Scientist: The target is a protein disulfide oxidoreductase from Shewanella sp. SNU WT4.

Target sequence: MFLISTYMQRHMISGAAPELSGQTSLHAPFILQSDPEPTLIYFWGTWCPACRMTSPAVNDLSKDNAVVSVAVSSGSNDDINQFMLSHDYQFAVINDDGELSKRWGAHALPAIYIVKQGEVQWVTSGVTSGWGLKVRMWLSQWL

Starting nanobody, numbered sequentially: EVQLVESGGGVVQPGGSLRLSCVASRIYSTPFIMAWYRQTPGNQRDWLATITGRGKTRYADSVKGRFTVSRDNAKNTVYLQMNSLRPEDTALYYCRDQQRYYWGQGTLVTVSS

All structures and binding effects here are computed predictions, with none measured in a laboratory.

The first mutant combines T50H and R58W in the nanobody's CDR2. What do these replace?

Colleague: Thr50 hydrogen-bonds to the target's Glu37, and Arg58 to its Gln141. The pair is expected to reduce affinity. The mutant has no reliable placement on the target, so I can only infer that the rings fit poorly where those polar contacts were.

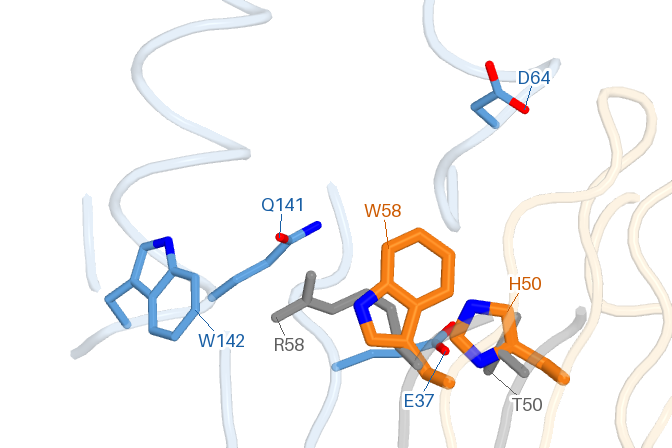
T50H and R58W near target Glu37, Asp64, Gln141 and Trp142, with old side chains gray, new ones orange and target residues blue. Each close-up shows one of several predicted models, with close polar atoms joined by dashes; the text counts only contacts that most of the models share.

Scientist: What about R96G, at the base of CDR3?

Colleague: Arg96 only grazes the target's Phe30, Ile31 and Gln33. The mutation is expected to hurt, and again the binding position is uncertain. Such faint contacts don't explain that, though glycine might loosen the loop.

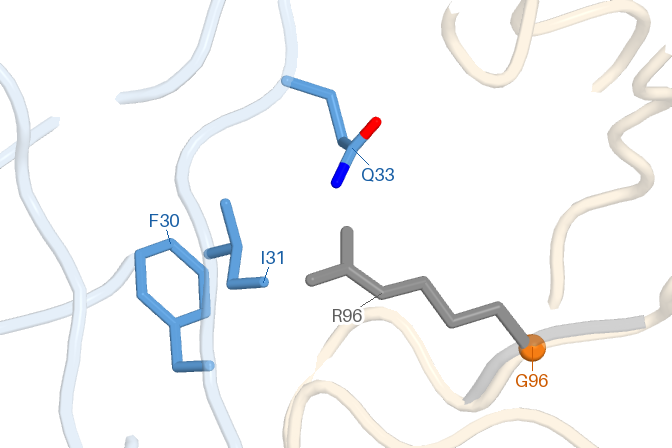
R96G, laid onto the earlier pose, beside target Phe30, Ile31 and Gln33.

Scientist: And R54H, in CDR2?

Colleague: Arg54 forms a salt bridge with Asp64 on a target helix, close to the like-charged Lys63. The mutation is computed to be neutral. Histidine hydrogen-bonds to Asp64, so losing the attraction may be offset by escaping the repulsion.

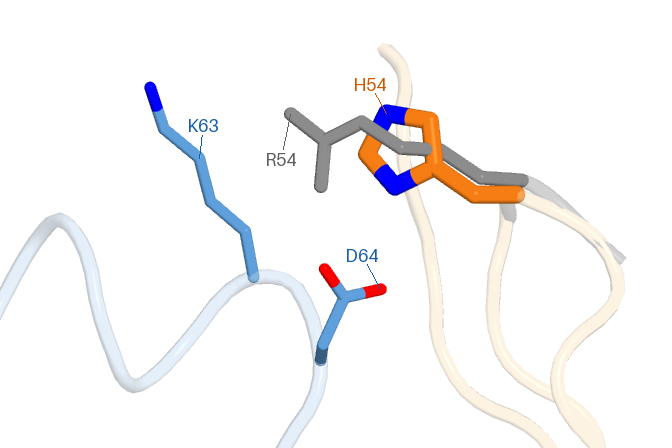
R54H beside target Lys63 and Asp64.

Scientist: How do Q98K and R100Y fare together in CDR3?

Colleague: Gln98 is only just in reach of the target's Glu37, Ala66 and Val67, and Arg100 of its Ala28. This mutant is expected to enhance affinity greatly and becomes the working design. Lys98 forms salt bridges with target Asp35 and Glu37, while Tyr100 rests against target Thr24 and Ala28. The binder's Tyr101 shifts away from target Val67, Val68 and Ala92. A positive charge plausibly suits the acidic loop and a ring the strand surface, but neither mutation is isolated.

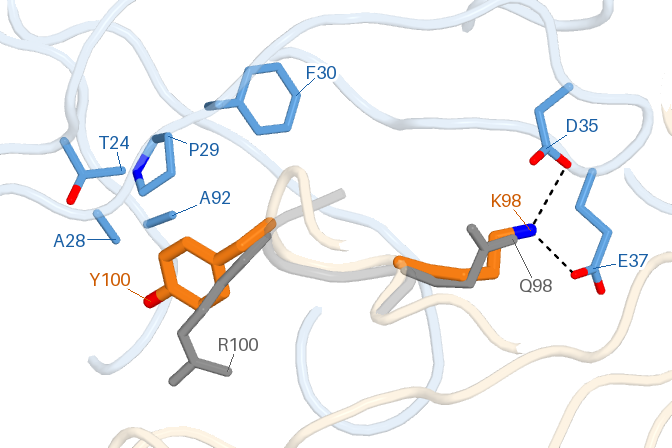
Q98K and R100Y with target Thr24, Ala28, Asp35 and Glu37.

Scientist: What happens with I33L in CDR1 plus R54F?

Colleague: Ile33 lies against the target's Asp64 and Asn65. Arg54 now forms salt bridges with its Asp60 and Asp64 and also touches Lys63. Affinity is expected to stay about the same, so the working design stands. Leu33 keeps the same neighbors, and Phe54 leans on Asp64. The pose shifts, bringing the binder's Gln99 to target Gln90 and Ala92, which may compensate for the missing salt bridges.

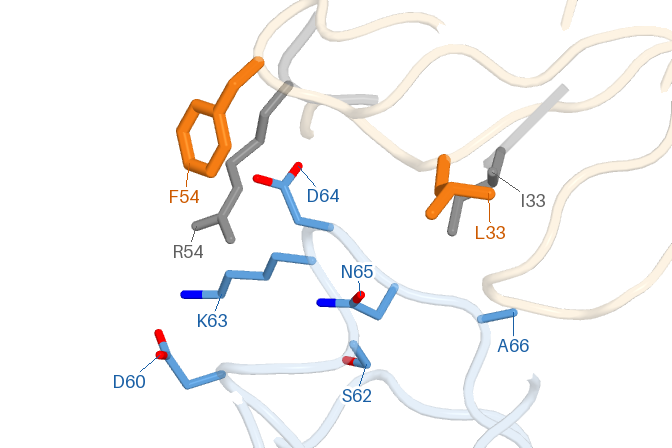
I33L and R54F near target Asp60, Lys63, Asp64 and Asn65.

Scientist: Then G53A, in CDR2?

Colleague: Gly53 makes only glancing contact with the target's Lys63. Alanine is expected to help, and it joins the working design. Ala53 nestles against Lys63, and their backbones hydrogen-bond. The methyl group probably adds contact while steadying the loop.

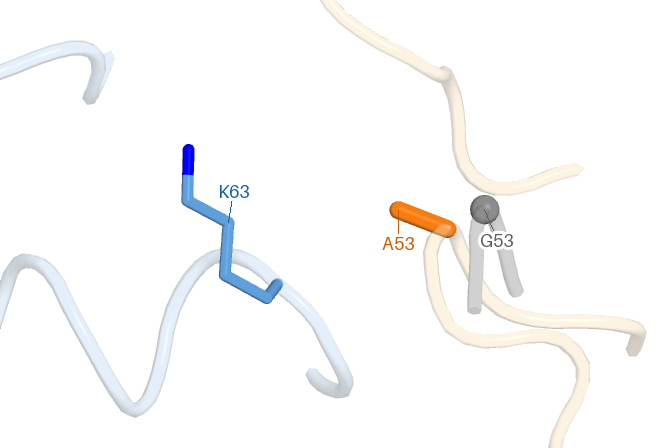
G53A beside target Lys63.

Scientist: What about tryptophans in CDR1 and CDR3, I33W and Y100W?

Colleague: Ile33 touches the target's Asp64 and Asn65, and Tyr100 its Thr24 and Ala28. Together the mutations are computed to be highly unfavorable, and they are dropped. Trp33 spreads across target Lys63 through Ala66, while Trp100 moves to Leu26, Gln90, Phe91 and Ala92. Binder Arg96 loses a salt bridge to target Asp35, and binder Thr50 no longer sits snugly against Glu37. The added bulk may disturb the fit, although either ring could be responsible.

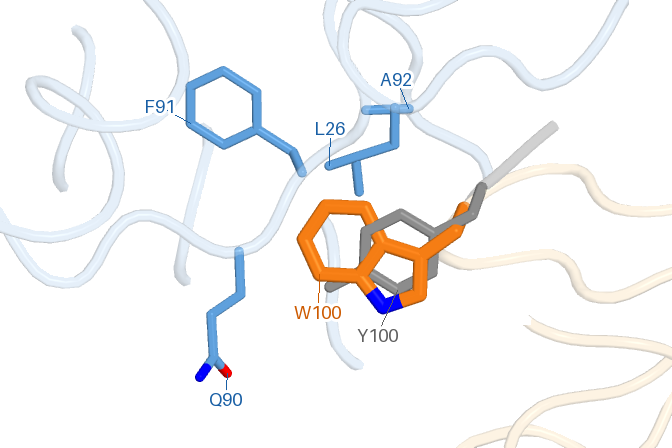
Y100W with target Leu26, Gln90, Phe91 and Ala92.

Scientist: How does Q99T do in CDR3?

Colleague: Gln99 skims the target's Phe30, Val67 and Gln90 through Ala92. No real change in affinity is expected, and the mutation is left out. Thr99 makes a backbone hydrogen bond with target Ala92, but the binder's Ala53 loses its hold on Lys63. The gain and loss may cancel.

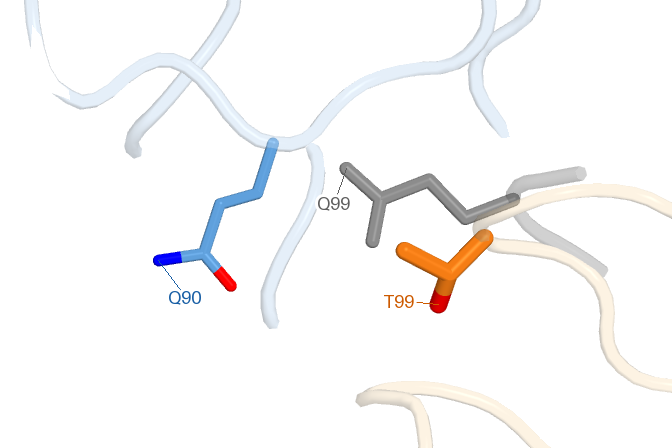
Q99T near target Gln90.

Scientist: Suppose the adjacent CDR3 tyrosines change, with Y100S and Y101L?

Colleague: Tyr100 covers the target's Thr24 and Ala28. Tyr101 lies along its Pro29, Phe30, Ile31 and Gln33, with a backbone hydrogen bond to Pro29. This mutant is expected to reduce affinity sharply. Ser100 hardly reaches the target, and Leu101 moves to Thr24, Phe30, Val68 and Ala92 without that bond. The largely nonpolar surface probably benefits from broad rings.

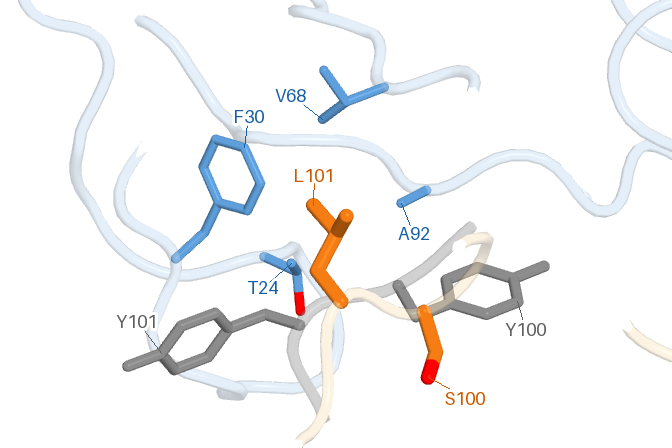
Y100S and Y101L with target Thr24, Phe30, Val68 and Ala92.

Scientist: And I33L by itself?

Colleague: Ile33 still sits against the target's Asp64 and Asn65. The swap is computed to be neutral and isn't kept. Leucine touches the same residues, with some CDR3 contacts rearranging elsewhere, so a similarly sized aliphatic side chain seems to serve equally well.

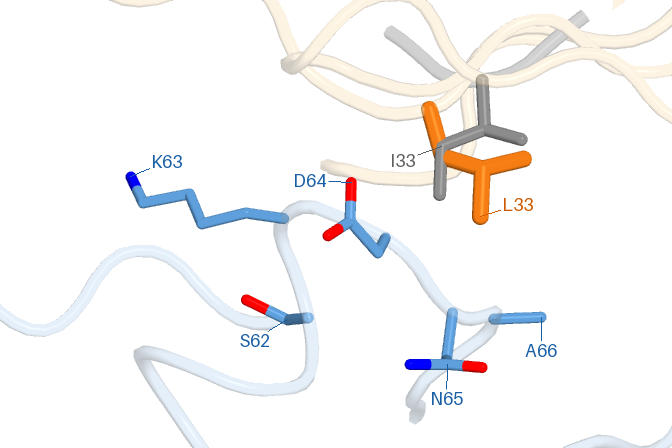
I33L beside target Asp64 and Asn65.

Scientist: What do A53D and Q99K do together?

Colleague: Ala53 has its backbone bond and close contact with the target's Lys63, while Gln99 passes lightly by its Gln90 and neighbors. The pair is expected to make little difference, leaving the working design as it is. Asp53 preserves the Lys63 contacts without forming a salt bridge, and Lys99 hydrogen-bonds to Gln90. That gain may be offset as binder Arg96 and Lys98 lose salt bridges to target Asp35 and Glu37, respectively.

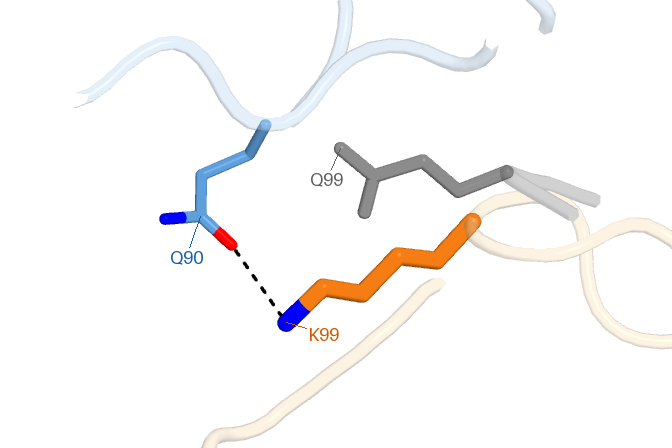
Q99K beside target Gln90.

Scientist: What about R96S?

Colleague: In the working design, Arg96 touches the target's Gln33 and forms a salt bridge with its Asp35. Serine is expected to leave affinity about level, and it isn't adopted. Ser96 has no lasting target contact, so that bridge looks dispensable here. The earlier glycine result may reflect backbone flexibility, or simply the different design it was placed in.

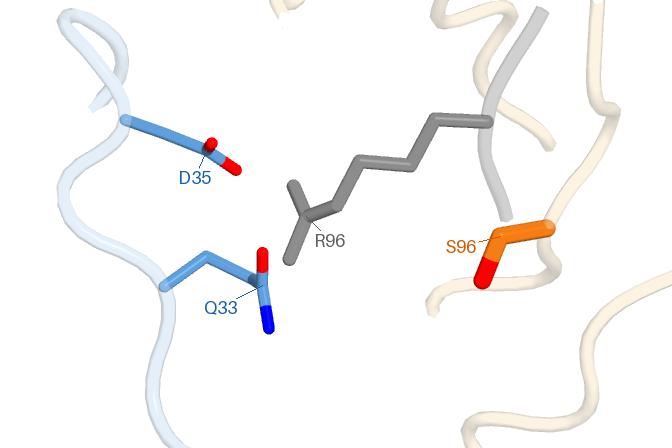
R96S near target Gln33 and Asp35.

Scientist: How about arginines, Y100R and Y101R?

Colleague: They replace the rings lying over the target's Thr24 and Ala28 and along its Pro29 to Ile31 and Gln33. The combination is expected to hurt. Arg100 makes only faint contact, and Arg101 touches Phe30 and Ile31 but lacks the backbone bond to Pro29. Neither finds an acidic partner, so charge seems a poor trade for aromatic surface here.

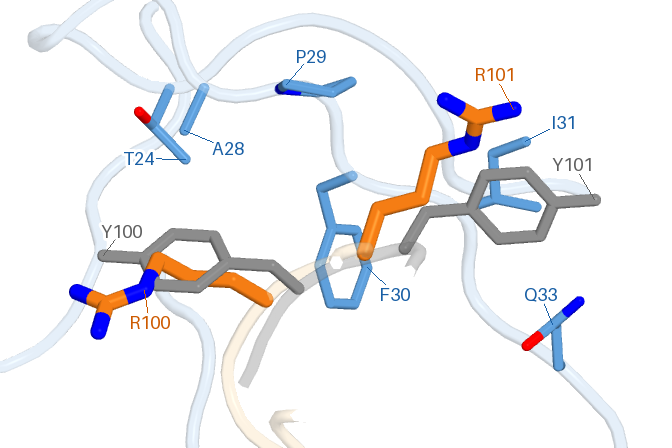
Y100R and Y101R along target Ala28, Pro29, Phe30 and Ile31.

Scientist: And T52Y in CDR2 with Y101I?

Colleague: Thr52 hydrogen-bonds to the target's Asp64, and Tyr101 follows the strand around its Phe30. A large reduction in affinity is expected. Tyr52 touches target Asp64 and Asn65 but hydrogen-bonds to Glu37 instead, and binder Lys56 and Arg58 lose their polar links to Asp64. Ile101 stays against target Pro29 through Ile31 without the backbone bond. Crowding in CDR2, the lost CDR3 ring or both could be the cause.

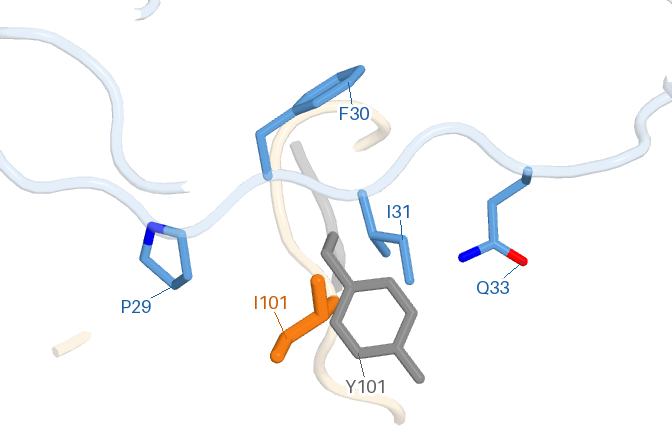
Y101I beside target Pro29, Phe30, Ile31 and Gln33.

Scientist: What is the prediction for T50D with Y100K?

Colleague: Thr50 hydrogen-bonds to the target's Glu37, while Tyr100 rests on its Thr24 and Ala28. This mutant is computed to be strongly unfavorable. Asp50 makes no stable contact, and framework Trp47 loses its own hydrogen bond to Glu37. Lys100 turns toward target Leu26 and the Gln90 backbone, and binder Ala53 parts from Lys63. Repulsion between Asp50 and Glu37 is plausible, but its effect can't be separated from the tyrosine's loss.

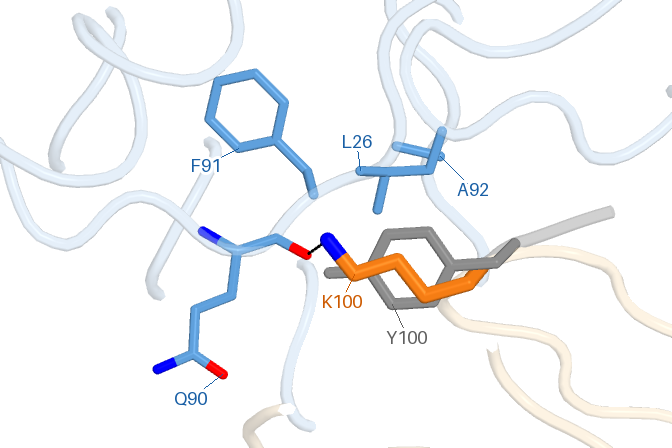
Y100K with target Leu26, Gln90, Phe91 and Ala92.

Scientist: What about K56I, in CDR2?

Colleague: Lys56 lies against the target's Asp64 and forms a salt bridge with it. The mutation is expected neither to help nor to hurt, so lysine stays. Isoleucine keeps the contact without the charge, perhaps sufficing because other CDR2 residues already give Asp64 polar partners.

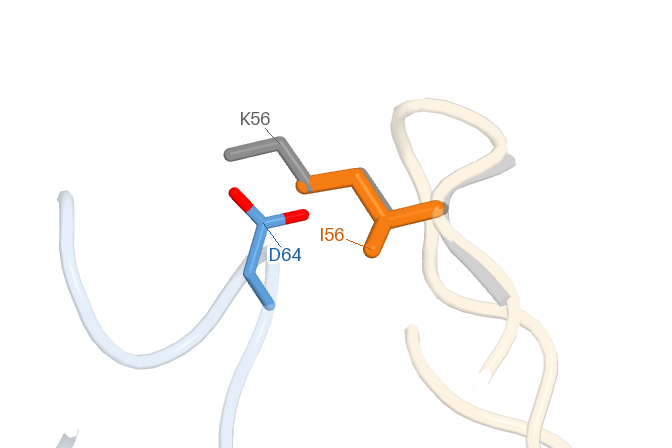
K56I beside target Asp64.

Scientist: And R54Q together with Y101T?

Colleague: Arg54 forms salt bridges with the target's Asp60 and Asp64, hydrogen-bonds to the Asp60 backbone and touches Lys63. Tyr101 runs along the strand around target Phe30. The pair is expected to reduce affinity. Gln54 only brushes Asp64, and binder Ala53 loses Lys63. Thr101 keeps the backbone bond to target Pro29 and adds a hydrogen bond to the Ile31 backbone, but covers less surface. Since position 54 tolerates other replacements, I suspect the missing ring, though the weakened CDR2 contacts may contribute.

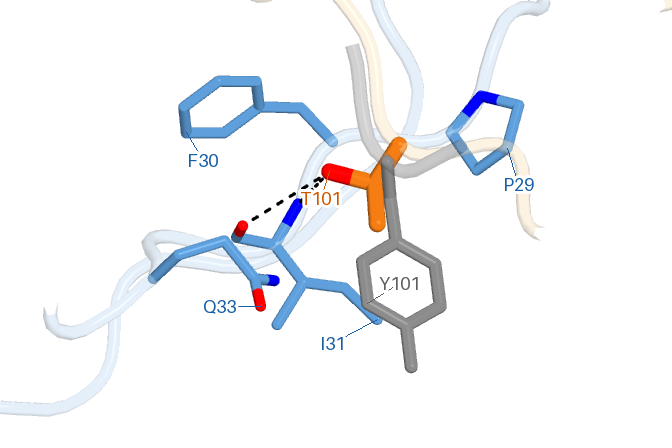
Y101T beside target Pro29, Phe30, Ile31 and Gln33.

Scientist: How does G55D in CDR2 fare alongside Q99T?

Colleague: Gly55 has no persistent target contact, and Gln99 only skims the region around target Ala92. The mutant is computed to be favorable, and both mutations enter the working design. Thr99 makes its backbone bond with Ala92, and binder Phe32 and Ile33 gain contact with target Lys63, which Ala53 now retains. Binder Tyr100 leaves target Thr24 and Ala28, and Arg96 loses its bridge to Asp35. Because Q99T alone is neutral, the gain appears to need G55D. Yet Asp55 makes no steady contact either, so the contacts don't explain its role.

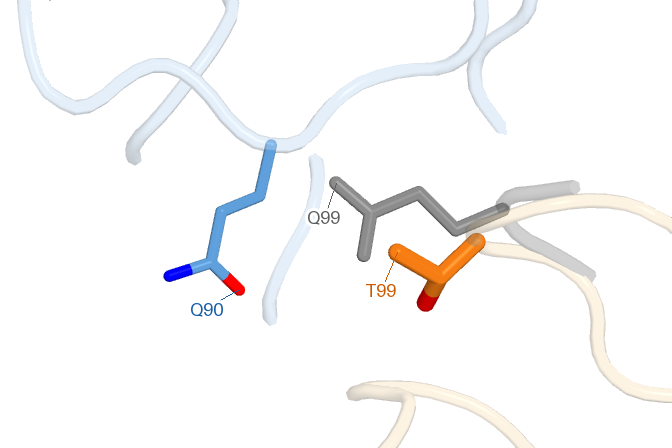
Q99T near target Gln90.

Scientist: Which design comes out best overall?

Colleague: That last one, carrying G53A, G55D, Q98K, Q99T and R100Y. It is expected to bind far more strongly than the starting nanobody, and its interface is predicted with confidence.

Final sequence: EVQLVESGGGVVQPGGSLRLSCVASRIYSTPFIMAWYRQTPGNQRDWLATITARDKTRYADSVKGRFTVSRDNAKNTVYLQMNSLRPEDTALYYCRDKTYYYWGQGTLVTVSS

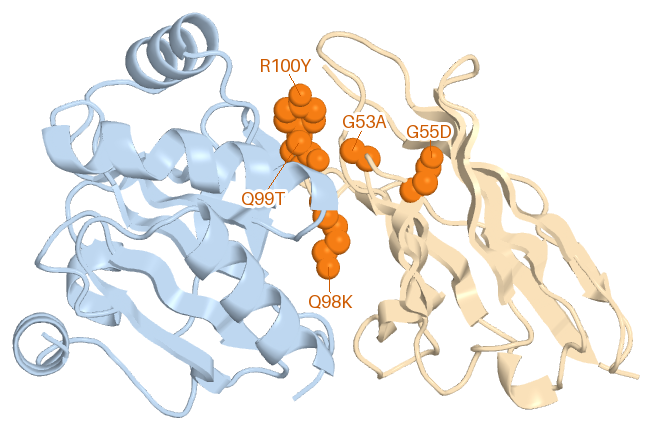
The whole final complex, with the target pale blue, the binder pale orange and side chains that differ from the start as orange spheres.

Scientist: So what does this target want from a binder?

Colleague: At the target's acidic Asp35 and Glu37, the predictions favor positive charge and hydrogen-bond donors. The binder supplies Lys98 and Arg58, along with Tyr37, Trp47 and Thr50.

Around the target's Lys63 and Asp64, they favor a close fit from modest side chains: isoleucine or leucine at binder position 33, threonine at 52 and alanine at 53. The charges on binder Arg54 and Lys56 appear individually replaceable.

Along the target's strands, they favor tyrosines at binder positions 100 and 101. In the final model, Tyr100 hydrogen-bonds to target Gln90, and Tyr101 sits against Phe30, Val67, Val68 and Ala92. Beside them, Thr99, paired with Asp55 in CDR2, bonds to the Ala92 backbone.

The predictions argue against replacing either tyrosine, adding bulky rings at binder positions 33, 50, 52 or 58, placing an acid at 50, or putting glycine at 96. Apart from the glycine, those warnings come from paired mutations, so each position's share remains uncertain.